# Interface edits in a nanobody directed at SecB

The target was the preprotein translocase subunit SecB from Bifidobacterium. The site lay mainly on its β-strands and an adjoining loop, a surface rich in acidic side chains.

Target sequence: MAKRIIQMGLISSHSTYDSDVLELSNAEFDVSVRQGVTEMKGQRWPLELELNLVIREKMDVSKKESMETAFEVTMRYRLELDDNEITTDALKKDVYAATWPYCRKDINAMFFLYQLPSPLLPFSIG

Starting nanobody: QLQLVESGGGLVQAGGSLRLSCTASGFGHTMGWFRQGPGKEREFVASILVYVGDPYYADSVKGRFTISRDNAKNTLYLQMNSLKSEDTAVYYCAATDRPRSPRPEKYDYWGKGTRVTVSS

The predicted pose of the binder on its target:
């Protein structure tokens, strides 16, 4: 079911990059995303979203698979939706789908702040 | 100029446990443990993203070793369980502002190491 964002605010982000890997400047990057959402009892906001994203370049230099990490970020958001129920995995996935475009925009903004070319992130993850 | 000081090394019987500590003078985005056995190159053991506590392990130590960090004390730990003779090495703490990597050349700061000997 589609959920609609009422309020969403970044609490914290921690990111870093390796310019040597990014400056290899090939389109062969792999993006991995992990997400979690939890109930925020006793807080002004009902939910907290955590997102971890890793961008790796696949290097075919041996029989051993080797992936060099170009960028990683962990972001935490305070969050309120029109429906804050997260009791099932399906309901949590609805949260991830609703919030991803906003997380993607924040990650693009981080690349701008780092003076790096914008990454090719998927428009949806679900 | 991060200062890294390892401690907790020693002699332990195979199957035993040991906990290594690394006291750091400040933050790296990524902290790691490497080891070097006699006549071998330095090899990756484990790494952790300091701010979130997200670990990564070499296949040879998965399930036996646990990396952790106490942010308040600027101390990195390596809990080593089910030790084997092949775990005998000098263990080094390392730090970088780069993402996690198994490659030693990605780490900018290194401790002097602490010796672990696993007897059979």
């Amino acid at each position: 079911m589609a959920k609609r964002i009422i309020q969403m605010g970044l609490i914290s982000s921690h990111s870093t990059y390796d310019s040597d890997v990014l400056e290899l400047s090939n389109a062969e990057f792999d993006v991995s995303v992990r997400q979690g959402v939890t109930e925020m009892k006793g807080q002004r906001w009902p939910l907290e979203l955590e997102l971890n994203l890793v961008i790796r370049e696949k290097m075919d230099v041996s029989k051993k698979e080797s992936m060099e990490t170009a960028f990683e970020v962990t972001m935490r958001y305070r969050l309120e939706l029109d429906d804050n129920e997260i009791t099932t995995d399906a309901l949590k996935k609805d949260v991830y789908a609703a919030t991803w475009p906003y997380c993607r925009k924040d990650i693009n903004a981080m690349f701008f702040l780092y003076q790096l070319p914008s990454p090719l992130l998927p428009f949806s993850i679900g | 100029q991060l200062q890294l000081v390892e401690s907790g090394g020693g002699l332990v019987q195979a199957g035993g446990s040991l906990r290594l500590s690394c006291t750091a003078s400040g933050f790296g985005h990524t902290m790691g443990w490497f080891r070097q056995g006699p006549g071998k190159e330095r090899e990756f053991v484990a790494s952790i993203l300091v701010y979130v506590g997200d670990p990564y392990y070499a296949d040879s130590v998965k399930g036996r070793f646990t990396i952790s960090r106490d942010n308040a004390k600027n101390t990195l730990y390596l809990q080593m369980n089910s030790l084997k003779s092949e775990d005998t090495a000098v263990y080094y703490c390392a730090a970088t502002d780069r993402p996690r990597s198994p490659r030693p050349e990605k780490y900018d700061y290194w401790g002097k190491g602490t010796r672990v000997t696993v007897s059979s």

All structures and binding outcomes were computed, and none was measured. Residues are numbered sequentially along each chain, not by an antibody scheme. Each mutant was made from, and compared with, the best design at that point, called the current lead.

## 1. Positions 49 and 100

The first mutant carried asparagine in place of Leu49 and phenylalanine in place of Arg100. Both old residues had touched target Glu72, leucine by packing and arginine through a salt bridge and a backbone hydrogen bond. Grafting the pair onto the starting nanobody greatly improved its predicted grip, and this mutant became the current lead.

Asn49 hydrogen-bonded to target Glu72, Phe100 formed a backbone-to-backbone hydrogen bond with target Thr69, and binder Tyr56 engaged target Arg56. These contacts probably outweighed binder Asp59 approaching the like-charged target Glu65, although neither edit could be credited alone.

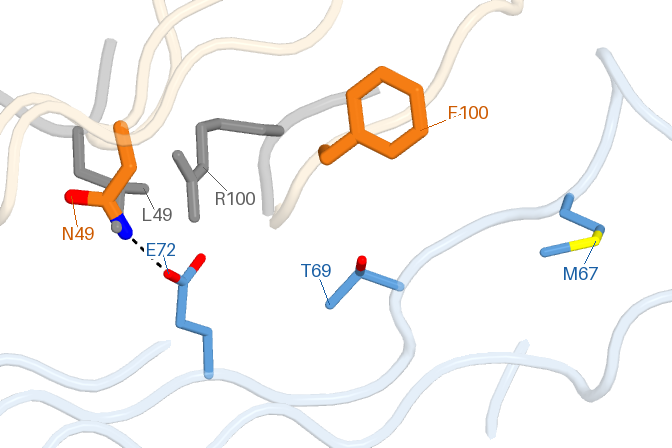
Asparagine in place of Leu49 and phenylalanine in place of Arg100 (old side chains gray, new orange), with target Met67, Thr69 and Glu72 in blue. Here and below, any dashes link polar atoms that lie close in one sampled model; the discussion ignores those that don't recur across predictions.

## 2. Positions 51 and 102

Glutamine was put in place of Tyr51, which had rested against target His14, and valine in place of Pro102, which had lain against target Glu65 and Ser66. The mutant showed reduced predicted binding. Gln51 kept the His14 contact and added a hydrogen bond, whereas Val102 only grazed Ser66. Losing either the aromatic ring or proline's rigidity could have been responsible.

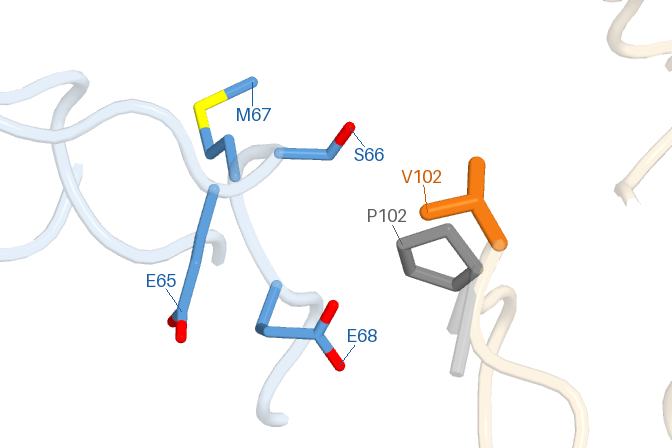
Valine in place of Pro102, beside target Glu65, Ser66 and Glu68.

## 3. Position 101

Histidine was tried in place of Ser101, which had hydrogen-bonded to and packed against target Glu68. In modelled binding, the mutant was severely impaired. His101 still touched Glu68 but bonded to target Asp18 instead, and binder Tyr56 lost its packing against target Arg56. The ring may have been unable to reproduce serine's short hydrogen-bonding reach.

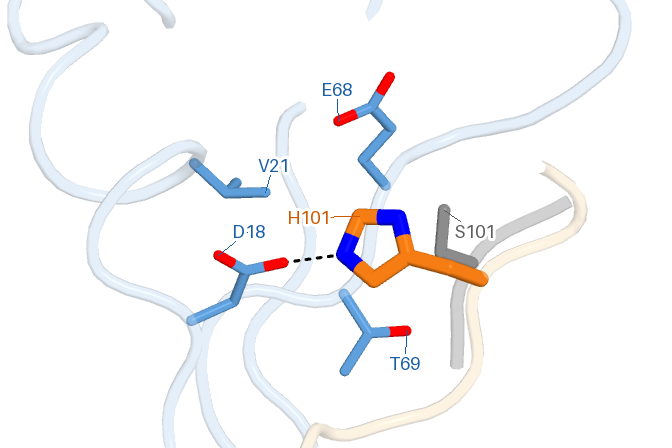
Histidine in place of Ser101, with target Asp18 and Glu68.

## 4. Position 106

This mutant had arginine in place of Lys106, a salt-bridge partner of target Asp18 and Glu68. For predicted binding, the edit was about neutral, and it was not kept. Arg106 preserved both bridges, and both it and binder Arg98 gained one to target Asp20. A positive charge apparently sufficed, with extra ion pairs adding little.

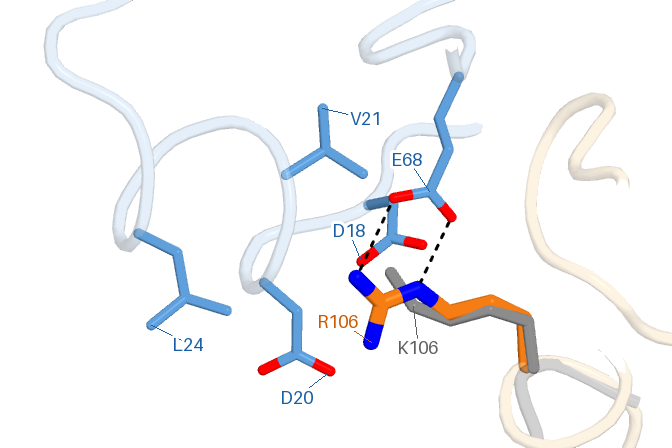
Arginine in place of Lys106, with target Asp18, Asp20 and Glu68.

## 5. Position 101

Isoleucine went in place of Ser101, the hydrogen-bond partner of target Glu68. Introducing it into the current lead greatly loosened the computed grip. The mutant could not be placed reliably on the target, but a branched hydrocarbon would be expected to substitute poorly for a hydroxyl beside a carboxylate.

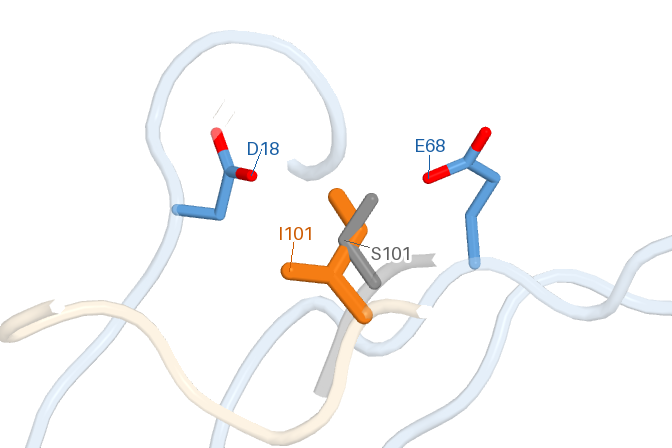
Isoleucine in place of Ser101, near target Asp18 and Glu68.

## 6. Position 52

Threonine was put in place of Val52, which had contacted target Asn52 and Thr74. The mutant showed essentially unchanged predicted binding, so valine stayed. Threonine retained only the Thr74 contact, and its similar branched shape probably made the exchange a mild one.

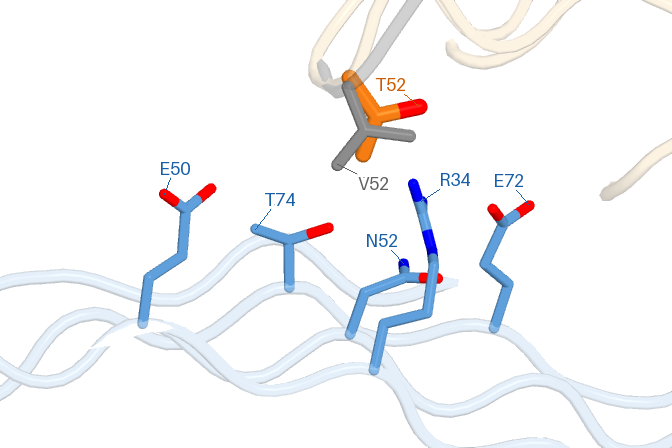
Threonine in place of binder Val52, with target Arg34, Asn52 and Thr74.

## 7. Position 103

Lysine was tried in place of Arg103, which had packed and formed a salt bridge with target Glu68 while lying close to target Lys63. In computed binding, the mutant was improved, and it became the current lead. Lys103 kept both Glu68 interactions, added packing against target Ser66 and no longer crowded Lys63. It plausibly preserved the attraction while easing repulsion between positive charges.

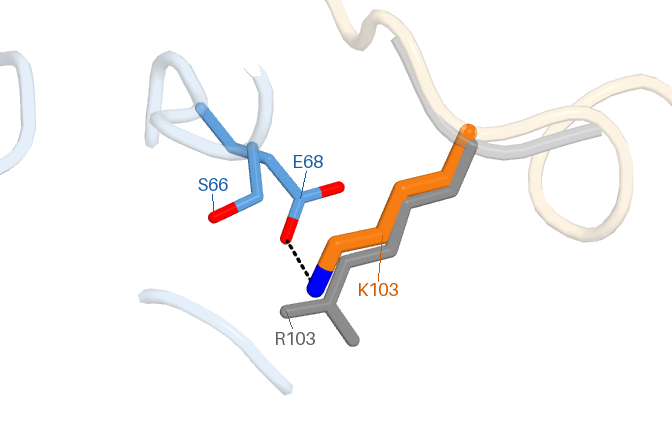
Lysine in place of Arg103, beside target Ser66 and Glu68.

## 8. Position 101

This mutant had glycine in place of Ser101, which still bonded to target Glu68. For predicted binding, the edit was strongly detrimental. Gly101 scarcely reached Glu68, and binder Lys103 lost its salt bridge to that residue. New contacts from binder Arg98 and Pro102 did not compensate. Smallness alone therefore seemed insufficient: the hydroxyl probably mattered, and glycine may also have made the loop too flexible.

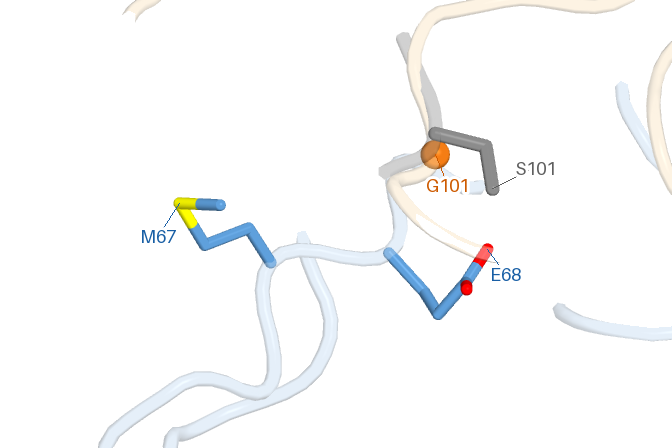
Glycine in place of Ser101, with target Met67 and Glu68.

## 9. Position 106

Asparagine went in place of Lys106, which had bridged target Asp18 and Glu68. Grafting it onto the current lead sharply weakened the predicted grip. No dependable bound arrangement emerged. Since arginine had been tolerated, the likely requirement was a long, positive side chain spanning the two acids.

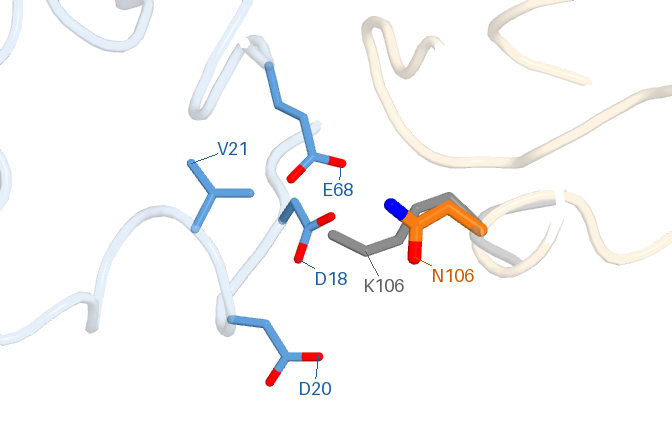
Asparagine in place of Lys106, laid onto the earlier design's pose near target Asp18, Asp20 and Glu68.

## 10. Position 102

Arginine was put in place of Pro102, which had rested on target Ser66. The mutant showed reduced binding in the model. Arg102 only brushed target Glu65 and Glu68. Despite gains elsewhere, binder Phe100 lost its backbone bond to target Thr69, and binder Asn49 and Tyr56 lost packing. Proline may have held the loop in a useful shape, consistent with mutant 2.

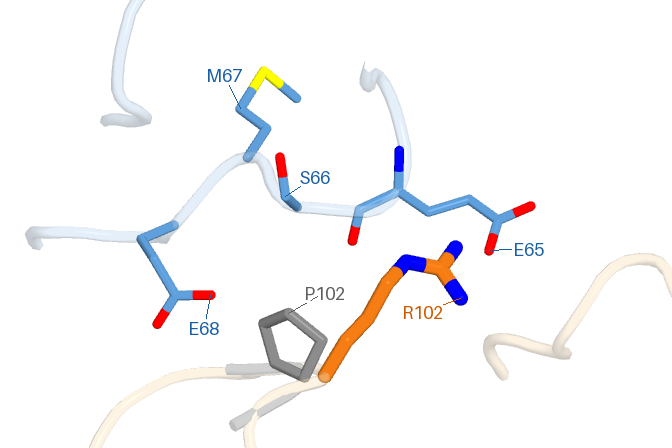
Arginine in place of Pro102, beside target Glu65, Ser66 and Glu68.

## 11. Position 52

Serine was tried in place of Val52, which had packed against target Asn52 and Thr74. For predicted binding, the edit was beneficial, and it joined the current lead. Ser52 made only glancing contacts, but binder His29 gained packing with target Ser15 and Glu72 and a hydrogen bond to the latter, while binder Asn49 lost its Glu72 packing. The benefit may have been indirect, with a smaller residue letting neighbouring loops settle differently.

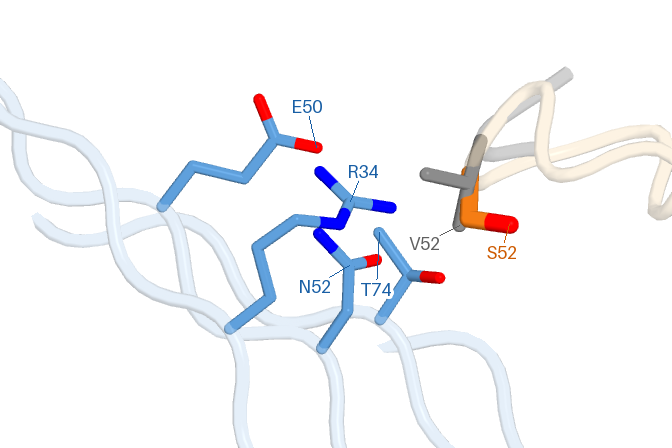
Serine in place of binder Val52, with target Arg34, Asn52 and Thr74.

## 12. Positions 52 and 98

This mutant combined tyrosine in place of Ser52 with serine in place of Arg98. Ser52 had lightly touched target Arg34, Asn52 and Thr74, and Arg98 had skimmed target Thr16 and Asp18. Adding both to the current lead greatly loosened its modelled grip.

Tyr52 packed against those three neighbours and target Glu50, while Ser98 barely reached Thr16. Binder His29 and Pro99 lost packing against target Glu72, as did Phe100 against target Arg56. The bulky ring may have displaced these contacts, but the edits were not separated.

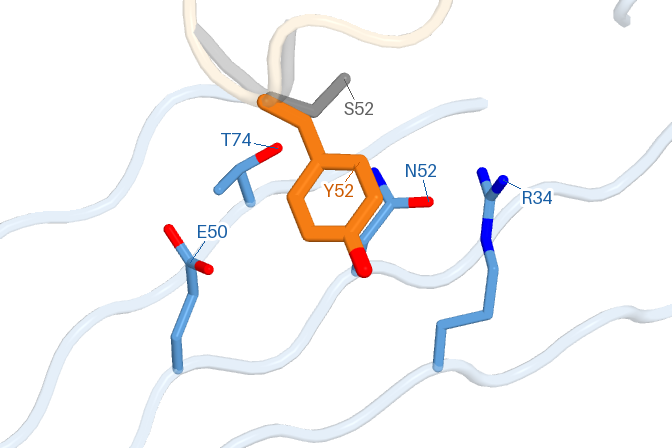
Tyrosine in place of binder Ser52, with target Arg34, Glu50, Asn52 and Thr74.

## 13. Positions 99 and 101

Tyrosine went in place of Pro99 and aspartate in place of Ser101. Proline had nestled among target Thr16, Tyr17, Asp18, Thr69 and Glu72, and serine had bonded to target Glu68. In predicted binding, the mutant was heavily impaired. Its placement was uncertain, so crowding by tyrosine and repulsion between aspartate and Glu68 remained conjectures.

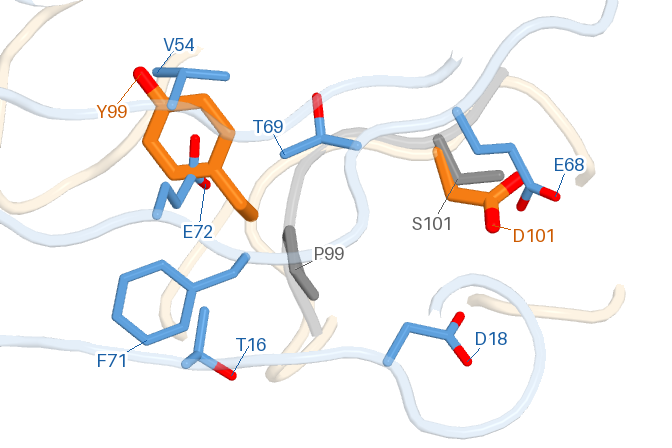
Tyrosine in place of Pro99 and aspartate in place of Ser101, laid onto the earlier design's pose near target Thr16, Asp18, Glu68 and Glu72.

## 14. Positions 51 and 99

Asparagine was put in place of Tyr51, which had lain against target His14 and Thr74, and leucine in place of Pro99, which had occupied the niche beside target Tyr17. For computed binding, the pair was strongly detrimental. No trustworthy bound structure was obtained, so contacts could not explain the loss or assign it to either edit.

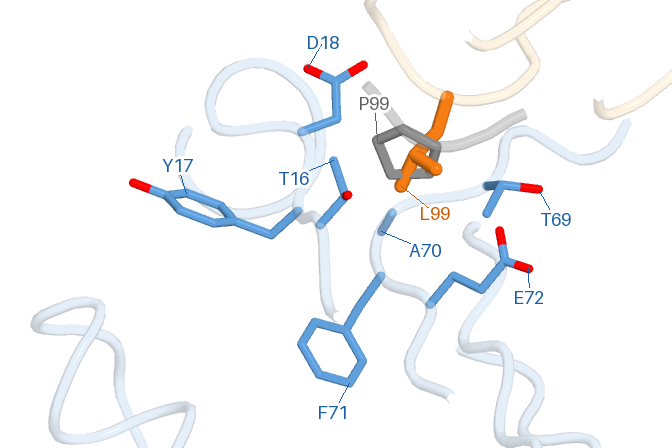
Leucine in place of Pro99, among target Thr16, Tyr17, Asp18, Thr69 and Glu72.

## 15. Position 99

Asparagine alone was tried in place of Pro99, whose target contacts included Tyr17 and Glu72. Grafting it onto the current lead greatly weakened the predicted grip. Asn99 hydrogen-bonded to target Thr16, Asp18 and Ala70 but no longer packed against Tyr17 or Glu72, and binder His29 lost its contacts with target Ser15 and Glu72. The new bonds probably could not repay the loss of proline's rigid fit and the cost of stripping water from an amide.

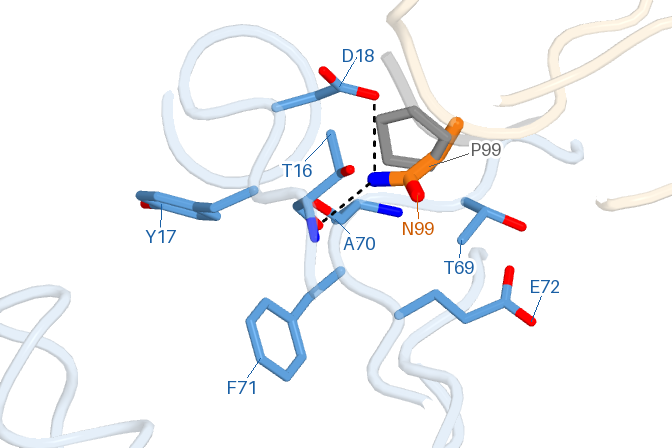
Asparagine in place of Pro99, with target Thr16, Asp18, Ala70 and Glu72.

## 16. Position 51

This mutant had leucine in place of Tyr51, which had spanned target His14 and Thr74. It showed much reduced predicted binding. Leu51 reached only His14, and binder His29 again lost contact with target Ser15 and Glu72. Hydrophobicity alone apparently could not replace tyrosine's length and flat ring.

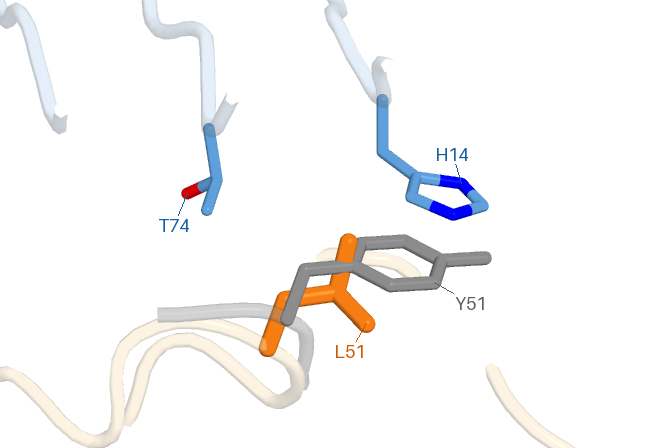
Leucine in place of Tyr51, with target His14 and Thr74.

## The resulting design and the target's preferences

The best-ranked design was mutant 11, which carried Asn49, Ser52, Phe100 and Lys103. It was predicted to bind far better than the start, with a confidently modelled interface.

Final nanobody: QLQLVESGGGLVQAGGSLRLSCTASGFGHTMGWFRQGPGKEREFVASINVYSGDPYYADSVKGRFTISRDNAKNTLYLQMNSLKSEDTAVYYCAATDRPFSPKPEKYDYWGKGTRVTVSS

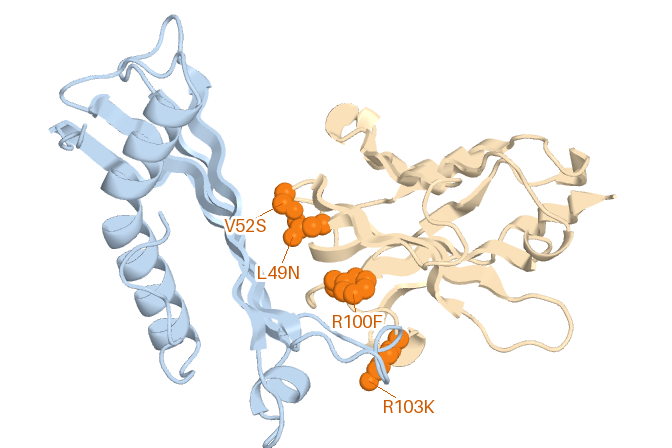
The final complex, with the target pale blue, the binder pale orange and side chains differing from the start as orange spheres.

The predictions favored an interface carried by the binder's third variable loop: compact proline at 99, serine's small hydroxyl at 101 and proline at 102. Target Glu68 and Asp18 were suited by positive partners, with lysine preferred at binder position 103 and lysine or arginine at 106. Elsewhere on the binder, they favored tyrosine at 51, small serine at 52, and Asn49 with Phe100, tested only as a pair.

They disfavored enlarging or removing the side chain at 101, replacing either proline, neutralizing 106, losing the ring at 51 and possibly adding bulk at 52. Extra hydrogen bonds or salt bridges did not by themselves ensure better predicted binding.